Researcher: How does an antibody grip a surface where acidic side chains crowd together, mixed with exposed hydrophobic groups and a few arginines? Burying charge costs hydration, and the interface has to repay that cost. The target is a colicin D immunity protein domain-containing protein from Sphingobacterium, and the binder is an antibody Fv.

Target sequence: MTKGSTNTENTNFQKYLDLIRGFLSKEITSSVFETRFLQLRREDSQWMKSFSDHKGYRILDTLFLDVDEYVPDELYDLRDQFNINESELRKRLSAHLILLEQILL

Starting design: VH: EVQLVESGGGLVQPGRSLRLSCAASGFTFSNYSMHWVRQVPGKGLEWVSGISGDGSTTGYVKSVKGRFTISRDNAKNSLYLQMNSLRAEDTALYYCVKTRIKKTPYDALTSWGQGTLVTVSS VL: DIQMTQSPSTLSASVGDRVTITCRASQSIERDLAWYQQKPGKAPKFLIYKGSRLRRGTPSRFSGSGDGTEFSLTISSLQPDDFATYYCLEYDNWPFTFGQGTKVEIK

A model of the two together, with the target as the first chain:
Amino acid sequence: MTKGSTNTENTNFQKYLDLIRGFLSKEITSSVFETRFLQLRREDSQWMKSFSDHKGYRILDTLFLDVDEYVPDELYDLRDQFNINESELRKRLSAHLILLEQILL
Amino acid sequence: EVQLVESGGGLVQPGRSLRLSCAASGFTFSNYSMHWVRQVPGKGLEWVSGISGDGSTTGYVKSVKGRFTISRDNAKNSLYLQMNSLRAEDTALYYCVKTRIKKTPYDALTSWGQGTLVTVSS
Amino acid sequence: DIQMTQSPSTLSASVGDRVTITCRASQSIERDLAWYQQKPGKAPKFLIYKGSRLRRGTPSRFSGSGDGTEFSLTISSLQPDDFATYYCLEYDNWPFTFGQGTKVEIK
Repeated sequence: MTKGSTNTENTNFQKYLDLIRGFLSKEITSSVFETRFLQLRREDSQWMKSFSDHKGYRILDTLFLDVDEYVPDELYDLRDQFNINESELRKRLSAHLILLEQILL
Repeated sequence: EVQLVESGGGLVQPGRSLRLSCAASGFTFSNYSMHWVRQVPGKGLEWVSGISGDGSTTGYVKSVKGRFTISRDNAKNSLYLQMNSLRAEDTALYYCVKTRIKKTPYDALTSWGQGTLVTVSS
Repeated sequence: DIQMTQSPSTLSASVGDRVTITCRASQSIERDLAWYQQKPGKAPKFLIYKGSRLRRGTPSRFSGSGDGTEFSLTISSLQPDDFATYYCLEYDNWPFTFGQGTKVEIK
């Protein structure tokens, strides 16, 4: 069990989980999720440090690469090995959310 | 299956022009940004130019800007490079290249043609 | 424009060796780095994108790492098919920039 730091709790981890939950519960669309997830990643000044120190960030890095492969249905092409559609993105996020929530406790 | 077939290379004198073409098949051409990459025989790779799927955004390496024009005809699944005011240093094998499918034109170069040779020599 | 510094320029190695090639960007390119293999007379072969994700079909002995400005390609156990020239490419924004290349030669 990992408690957050004393005064500099990494609240970004919680923000990623909130985005994933919102997307999986359909409170936000795949387009909104993609935009906000990637923006949060770009703005996360603690990413490099958290990647080495935080098991949840290593899982988030895999999901970052999956979001990078995501394309909306109008662009999706079965012949292209480098893209996933919304159905596959939801499958991958659902599979990892349980692990991410256990890390949060 | 992705196929990219370049043509239009040849031997030309400095100051002259050539137009390179690339015939594309096996993917929805208009959804992909397309690029030209060149290689002097025995030397490294140099990105030359890129164009977005709808043709609205183009870019060039400094050494060719103002002389080369990239264009595409999505109805013909074709990419072009108009090369004006050719110089000896433009001598290279020119590759037609496509990216992954993404909303932006900034992505890895995934599929390559076999190239067409341009030789600029007096 | 971004400068890409690739090293070493030439690397002599034996079958079975662990080989590491590095690329350094003059400014952050986030994860926007790809790796290519090229054999004489052939077009470059796409291996890795986003710094670390293998293209389907790239042998698992290849791995990539890095974020920001420092990136590496590792071949865990060099095979005869791996003697080639390797290039990195930053694709953060136009113009894209290749590294100068690393020729991996048999020792």

Modeller: All structures and binding outcomes here are computed, with no experimental test behind them. Numbering is sequential along each chain. Binder residues carry VH or VL, and the others belong to the target. Each variant is compared with the working design, the best so far.

Researcher: VL R56, in CDR-L2, rests against target Q81. Is VL R56→L affinity-enhancing, affinity-reducing or neutral?

Modeller: Neutral, as predicted, so arginine stays. Leucine also rests on Q81, suggesting that this contact needs no charge.

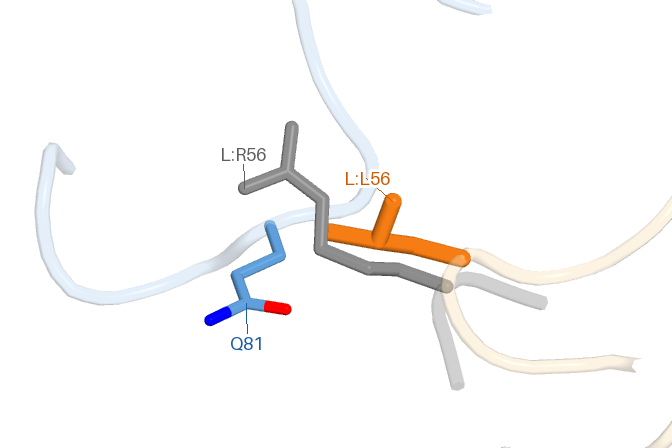
VL R56→L beside target Q81, with the old side chain gray, the new one orange and the target blue. Each close-up shows one of several predicted models, with close polar atoms joined by dashes; the description keeps to bonds found in a majority of the models.

Researcher: VH R100, in CDR-H3, forms a salt bridge with D68 and lies against F82. What affinity change is expected for VH R100→L?

Modeller: A large predicted decrease, and it is dropped. No reliable binding pose emerges, so the new contacts are unknown. Leucine cannot pair with D68, which may be the cause.

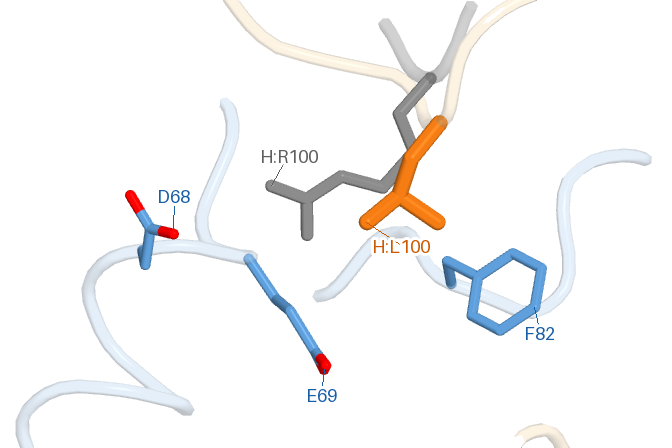
VH R100→L with target D68, E69 and F82.

Researcher: Next door, VH I101 touches L75 and N83. Does VH I101→P tighten or loosen binding?

Modeller: The model has it tightened, and proline enters the working design. It keeps only the N83 contact, but VH N31 now engages L75 and the VH T28 backbone hydrogen-bonds to D77, while VH K102 loses its D68 salt bridge. Proline's restricted backbone may shape the loop so that CDR-H1 settles closer.

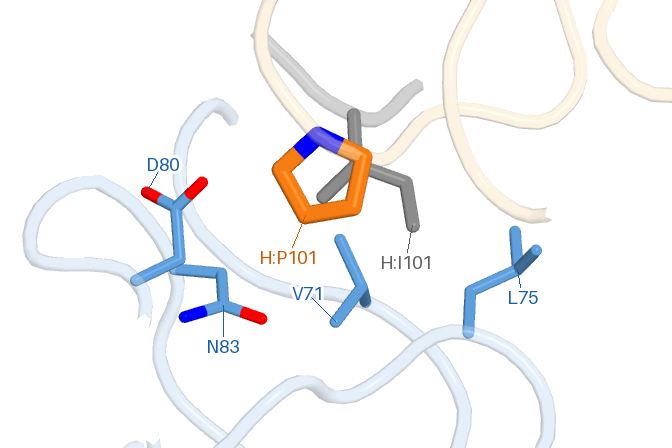
VH I101→P with target V71, L75, D80 and N83.

Researcher: VH T28, in CDR-H1, has that backbone bond and another hydrogen bond to R79. Suppose we introduce VH T28→Y?

Modeller: Probably little change in predicted binding, so threonine remains. Tyrosine keeps the backbone bond and lies against D77 and R79, perhaps offsetting the lost hydrogen bond to R79.

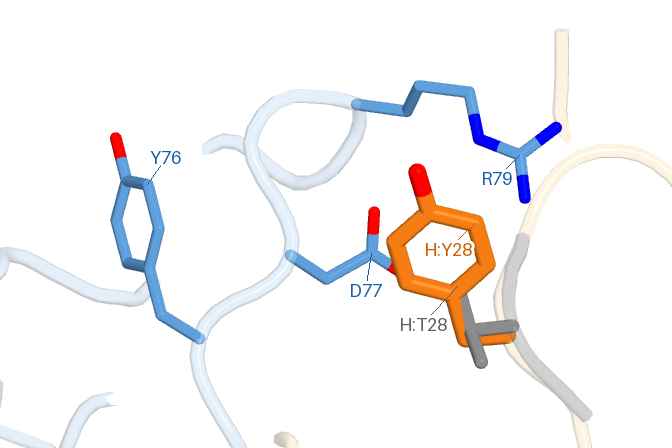
VH T28→Y with target Y76, D77 and R79.

Researcher: VH N31 touches L75 and hydrogen-bonds to its backbone. How would you categorise VH N31→F?

Modeller: Affinity-neutral in the model, and not adopted. The ring spreads over E74, L75 and D77, apparently an even trade for the hydrogen bond.

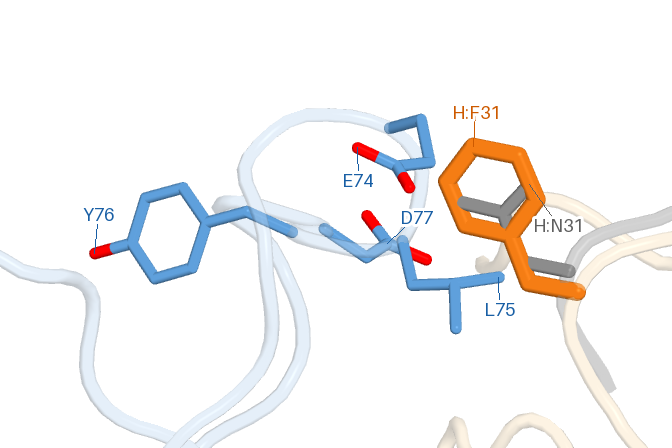
VH N31→F with target E74, L75, Y76 and D77.

Researcher: Now VH T28→H, VH S33→G and VH K102→R together. The threonine bonds to D77 and R79, the serine has no steady contact, and the lysine touches V71 and bonds to the D68 backbone. What is the expected affinity change?

Modeller: A predicted increase, and all three are kept. Histidine preserves both bonds and adds packing on D77, glycine makes no lasting contact, and arginine repeats lysine's contacts. VH R100 gains a salt bridge to E69, and VL Y49 packs against that glutamate. Better engagement of E69 may help, but no single change can take the credit.

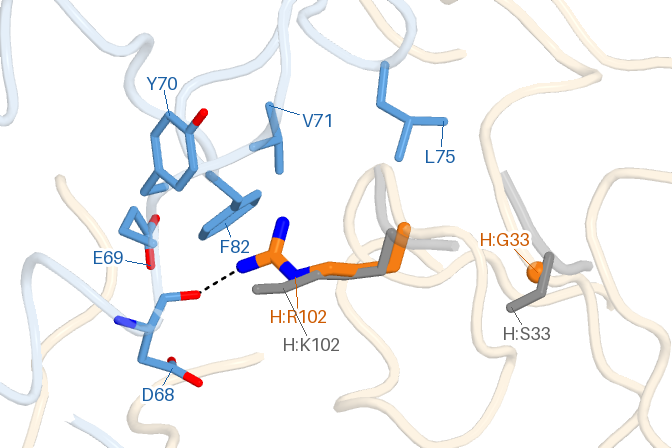
VH K102→R and VH S33→G with target D68, E69, V71 and F82.

Researcher: VH R100 now pairs with both D68 and E69 while touching F82. Is binding tighter or looser with VH R100→F?

Modeller: Much looser, by the prediction, so arginine stays. As with leucine, no trustworthy pose emerges. A hydrophobic group seems a poor substitute for positive charge beside these carboxylates.

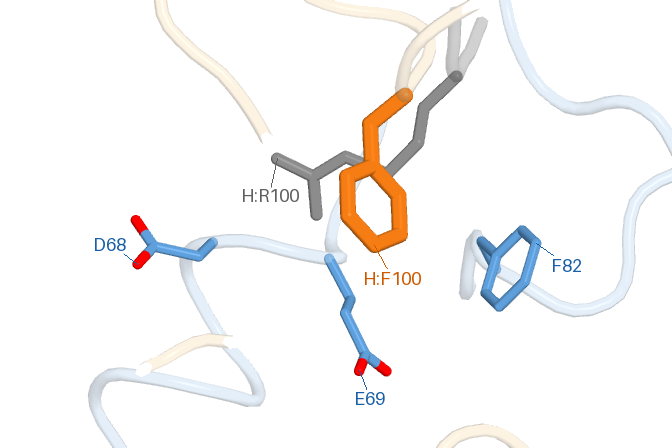
VH R100→F with target D68, E69 and F82.

Researcher: VH N31 holds L75, VH Y32 packs on and hydrogen-bonds to D77 and D80, and VL R55 touches F82. What would happen with VH N31→E, VH Y32→M and VL R55→S combined?

Modeller: Predicted binding weakens, and the set is discarded. The new residues touch L75, D80 and F82 respectively, but the hydrogen bonds go, as does the bridge from VH R100 to E69. Adding glutamate near an acidic loop may also hurt, though the effects cannot be separated.

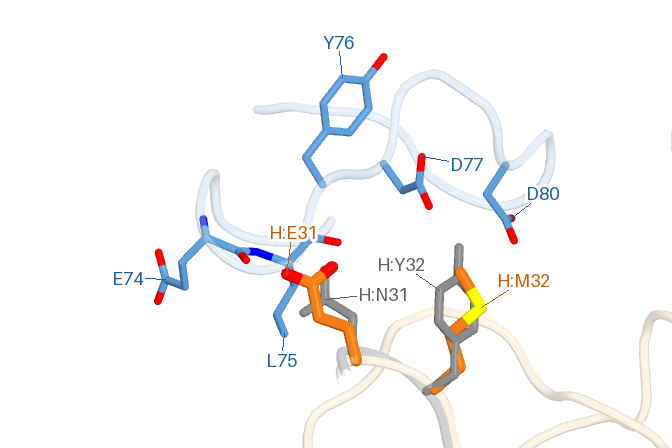
VH Y32→M and VH N31→E with target L75, D77 and D80.

Researcher: VL E30, in CDR-L1, forms a salt bridge with R42. Which category fits VL E30→Y?

Modeller: Affinity-enhancing, according to the model, and it joins the working design. Tyrosine lies against R41, R42 and F64, while VL D92 picks up a salt bridge to R42. Aromatic rings suit both arginine's flat guanidinium and phenylalanine, so the design probably gains packing while R42 still has an acidic partner.

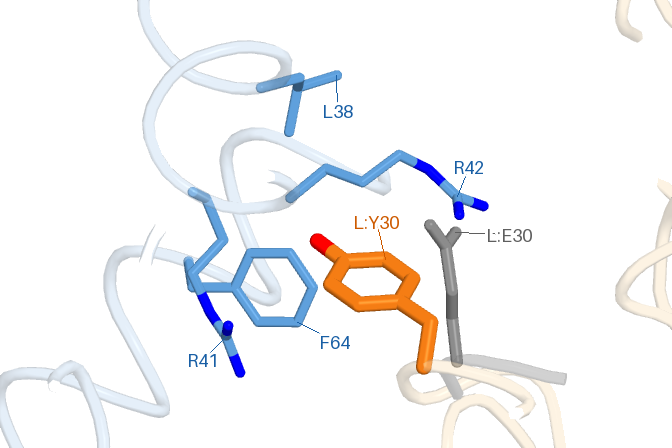
VL E30→Y with target L38, R41, R42 and F64.

Researcher: VL R56 now touches Q81 and also bonds to it through its backbone. What change in affinity should we expect from VL R56→Q?

Modeller: None to speak of in the prediction, so it is not taken up. The backbone bond survives, though the packing and the bridge from VL D92 to R42 disappear. As with leucine, this side chain seems to matter little.

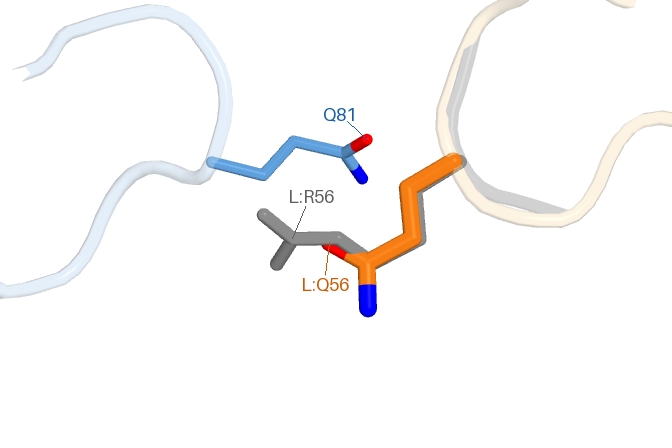
VL R56→Q beside target Q81.

Researcher: VH Y32 still packs on and bonds to D77 and D80. Does VH Y32→I tighten or loosen the grip?

Modeller: Seemingly neither, in the model, and tyrosine stays. Isoleucine has no steady contact and VH N31 loses its bond to L75, while VH P101 reaches D80. The contacts do not readily explain why so much loss is tolerated.

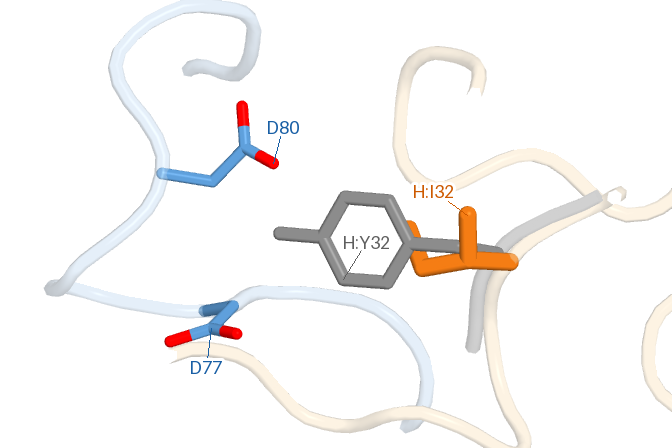
VH Y32→I with target D77 and D80.

Researcher: Suppose we combine VH F27→I, VH N31→F and VL R53→L. The phenylalanine grazes D77 and R79, and the asparagine holds L75. The CDR-L2 arginine sits near R92, pairs with D66 and E69, and packs on L65 while bonding to its backbone.

Modeller: Predicted binding would weaken sharply, so none is kept. Isoleucine still only grazes, and the new phenylalanine covers E74 through D77. Leucine retains just the L65 packing, and VH R102 loses bonds to the E69 and F82 backbones. Since VH N31→F alone was neutral earlier, the lost salt bridges are the likeliest cause, though this variant does not isolate them.

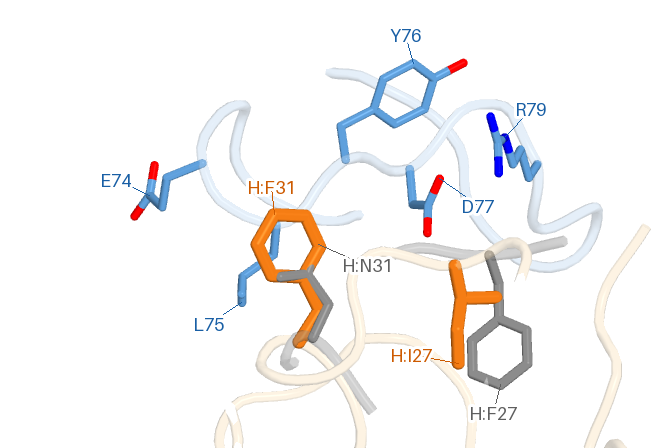
VH N31→F and VH F27→I with target E74, L75, Y76, D77 and R79.

Researcher: Back to VH R100, with its bridges to D68 and E69 and its contact with F82. How do you classify VH R100→K?

Modeller: Affinity-reducing by prediction, though less severely than leucine or phenylalanine, and arginine remains. Lysine keeps D68 and F82 but misses E69. VH R102 gains a D68 bridge while losing its E69 backbone bond. Charge seems to preserve the pose, with arginine's broader head better able to span both acids.

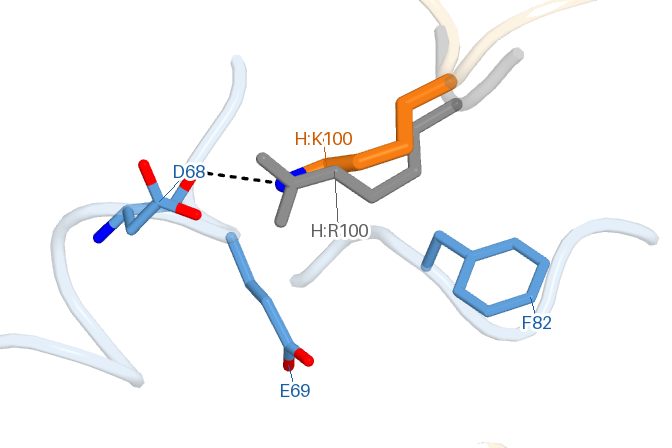
VH R100→K with target D68, E69 and F82.

Researcher: VL Y30 lies against R41, R42 and F64. What is expected of affinity with VL Y30→G?

Modeller: A computed decrease, so tyrosine stays. Glycine makes no lasting contact, and VL D92 loses R42. This suggests that the ring itself contributes, beyond simply removing the original glutamate.

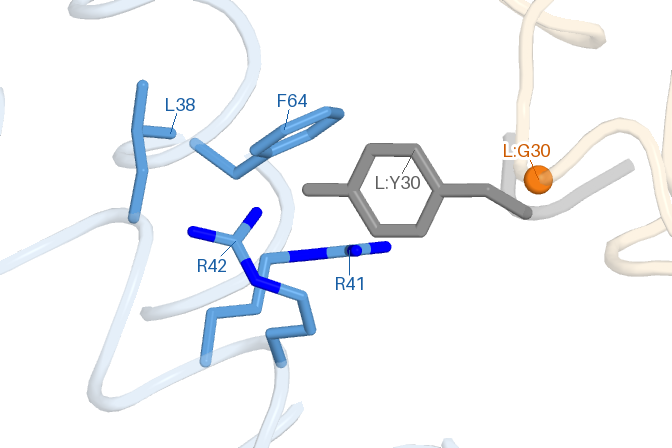
VL Y30→G with target L38, R41, R42 and F64.

Researcher: VL R53 holds L65 and pairs with D66 and E69, close to the like charge of R92. With VL R53→Y alone, is binding tightened or loosened?

Modeller: Greatly loosened in the model, and the change is rejected. Tyrosine touches L65 and bonds to the D61 and L65 backbones, but both salt bridges vanish. VH R100 and VH R102 also lose their bonds to E69. As the leucine variant suggested, pairing with these acids appears to outweigh any repulsion from R92.

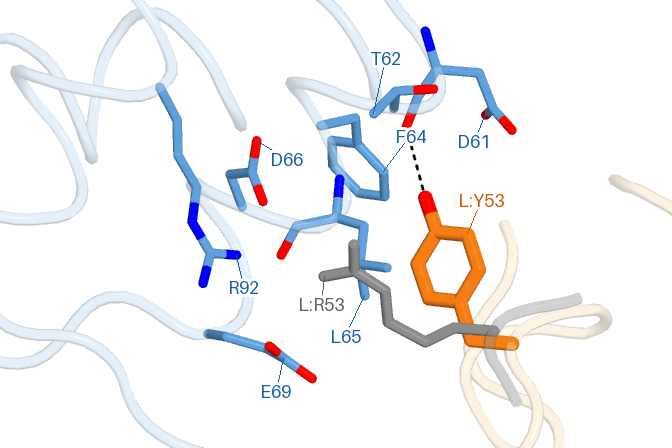
VL R53→Y with target D61, L65, D66, E69 and R92.

Researcher: VH G26 only brushes R79. Suppose it becomes alanine, VH G26→A?

Modeller: Probably little change in modelled binding, so glycine remains. Alanine also just brushes R79, its methyl presumably too peripheral to matter.

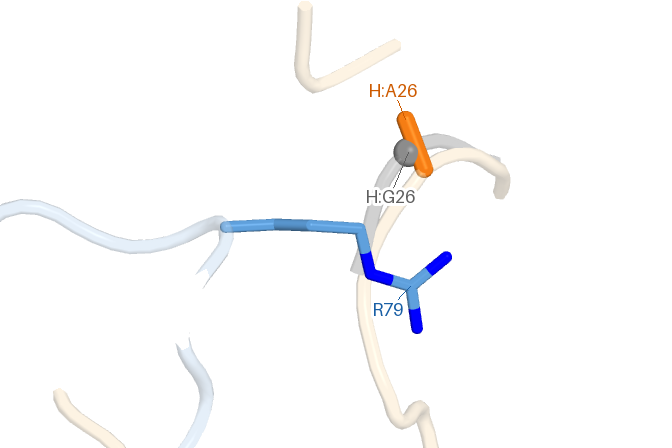
VH G26→A beside target R79.

Researcher: Categorise VH G26→S, VL Y30→M and VL R31→T together. The glycine skims R79, the tyrosine covers R41, R42 and F64, and the arginine pairs with D61 and touches F64, near R41.

Modeller: Predicted to be affinity-reducing, and not carried forward. Serine still skims R79, methionine touches only R42, and threonine scarcely reaches R41 and F64. The salt bridges to D61 and from VL D92 to R42 are gone. A thinner CDR-L1 interface is a plausible cause, but the blame cannot be divided.

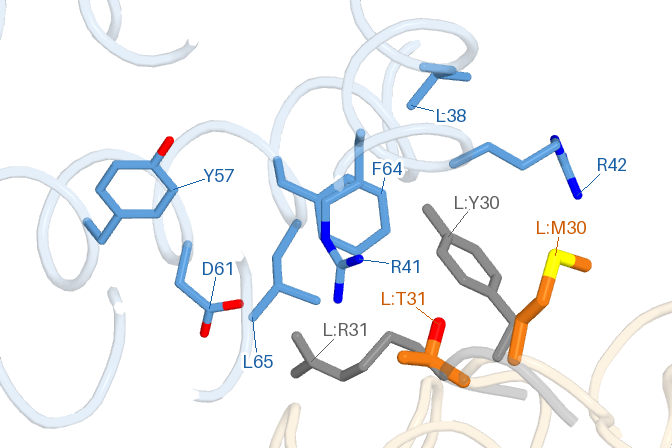
VL R31→T and VL Y30→M with target R41, R42, D61 and F64.

Researcher: Which design comes out best overall?

Modeller: The one carrying VH T28→H, VH S33→G, VH I101→P, VH K102→R and VL E30→Y. It is predicted to bind far better than the start, with a confidently modelled interface.

Final design: VH: EVQLVESGGGLVQPGRSLRLSCAASGFHFSNYGMHWVRQVPGKGLEWVSGISGDGSTTGYVKSVKGRFTISRDNAKNSLYLQMNSLRAEDTALYYCVKTRPRKTPYDALTSWGQGTLVTVSS VL: DIQMTQSPSTLSASVGDRVTITCRASQSIYRDLAWYQQKPGKAPKFLIYKGSRLRRGTPSRFSGSGDGTEFSLTISSLQPDDFATYYCLEYDNWPFTFGQGTKVEIK

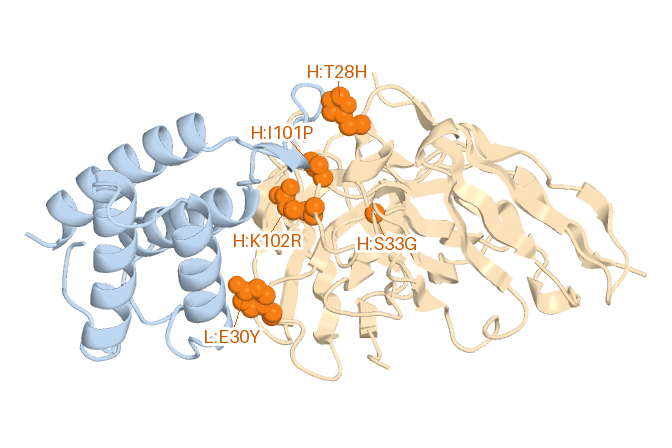
The whole final complex, with the target pale blue, the binder pale orange and side chains that differ from the start as orange spheres.

Researcher: What does this target want from a binder?

Modeller: Above all, the predictions favor arginines at VH 100 and VL 53, facing the acidic helix that carries D66, D68 and E69. They favor tyrosine at VL 30 against R41, R42 and F64, and proline at VH 101. VH H28, VH G33 and VH R102 are supported only as a group. VL K50 also pairs with D68, and VL F46 and VL Y49 pack on F82, though none of these three is varied.

VH 26, VH 28, VH 31, VH 32 and VL 56 each accept a single change with little predicted effect. The predictions argue against replacing either central arginine with an uncharged residue, settling for lysine at VH 100, or stripping the ring from VL 30.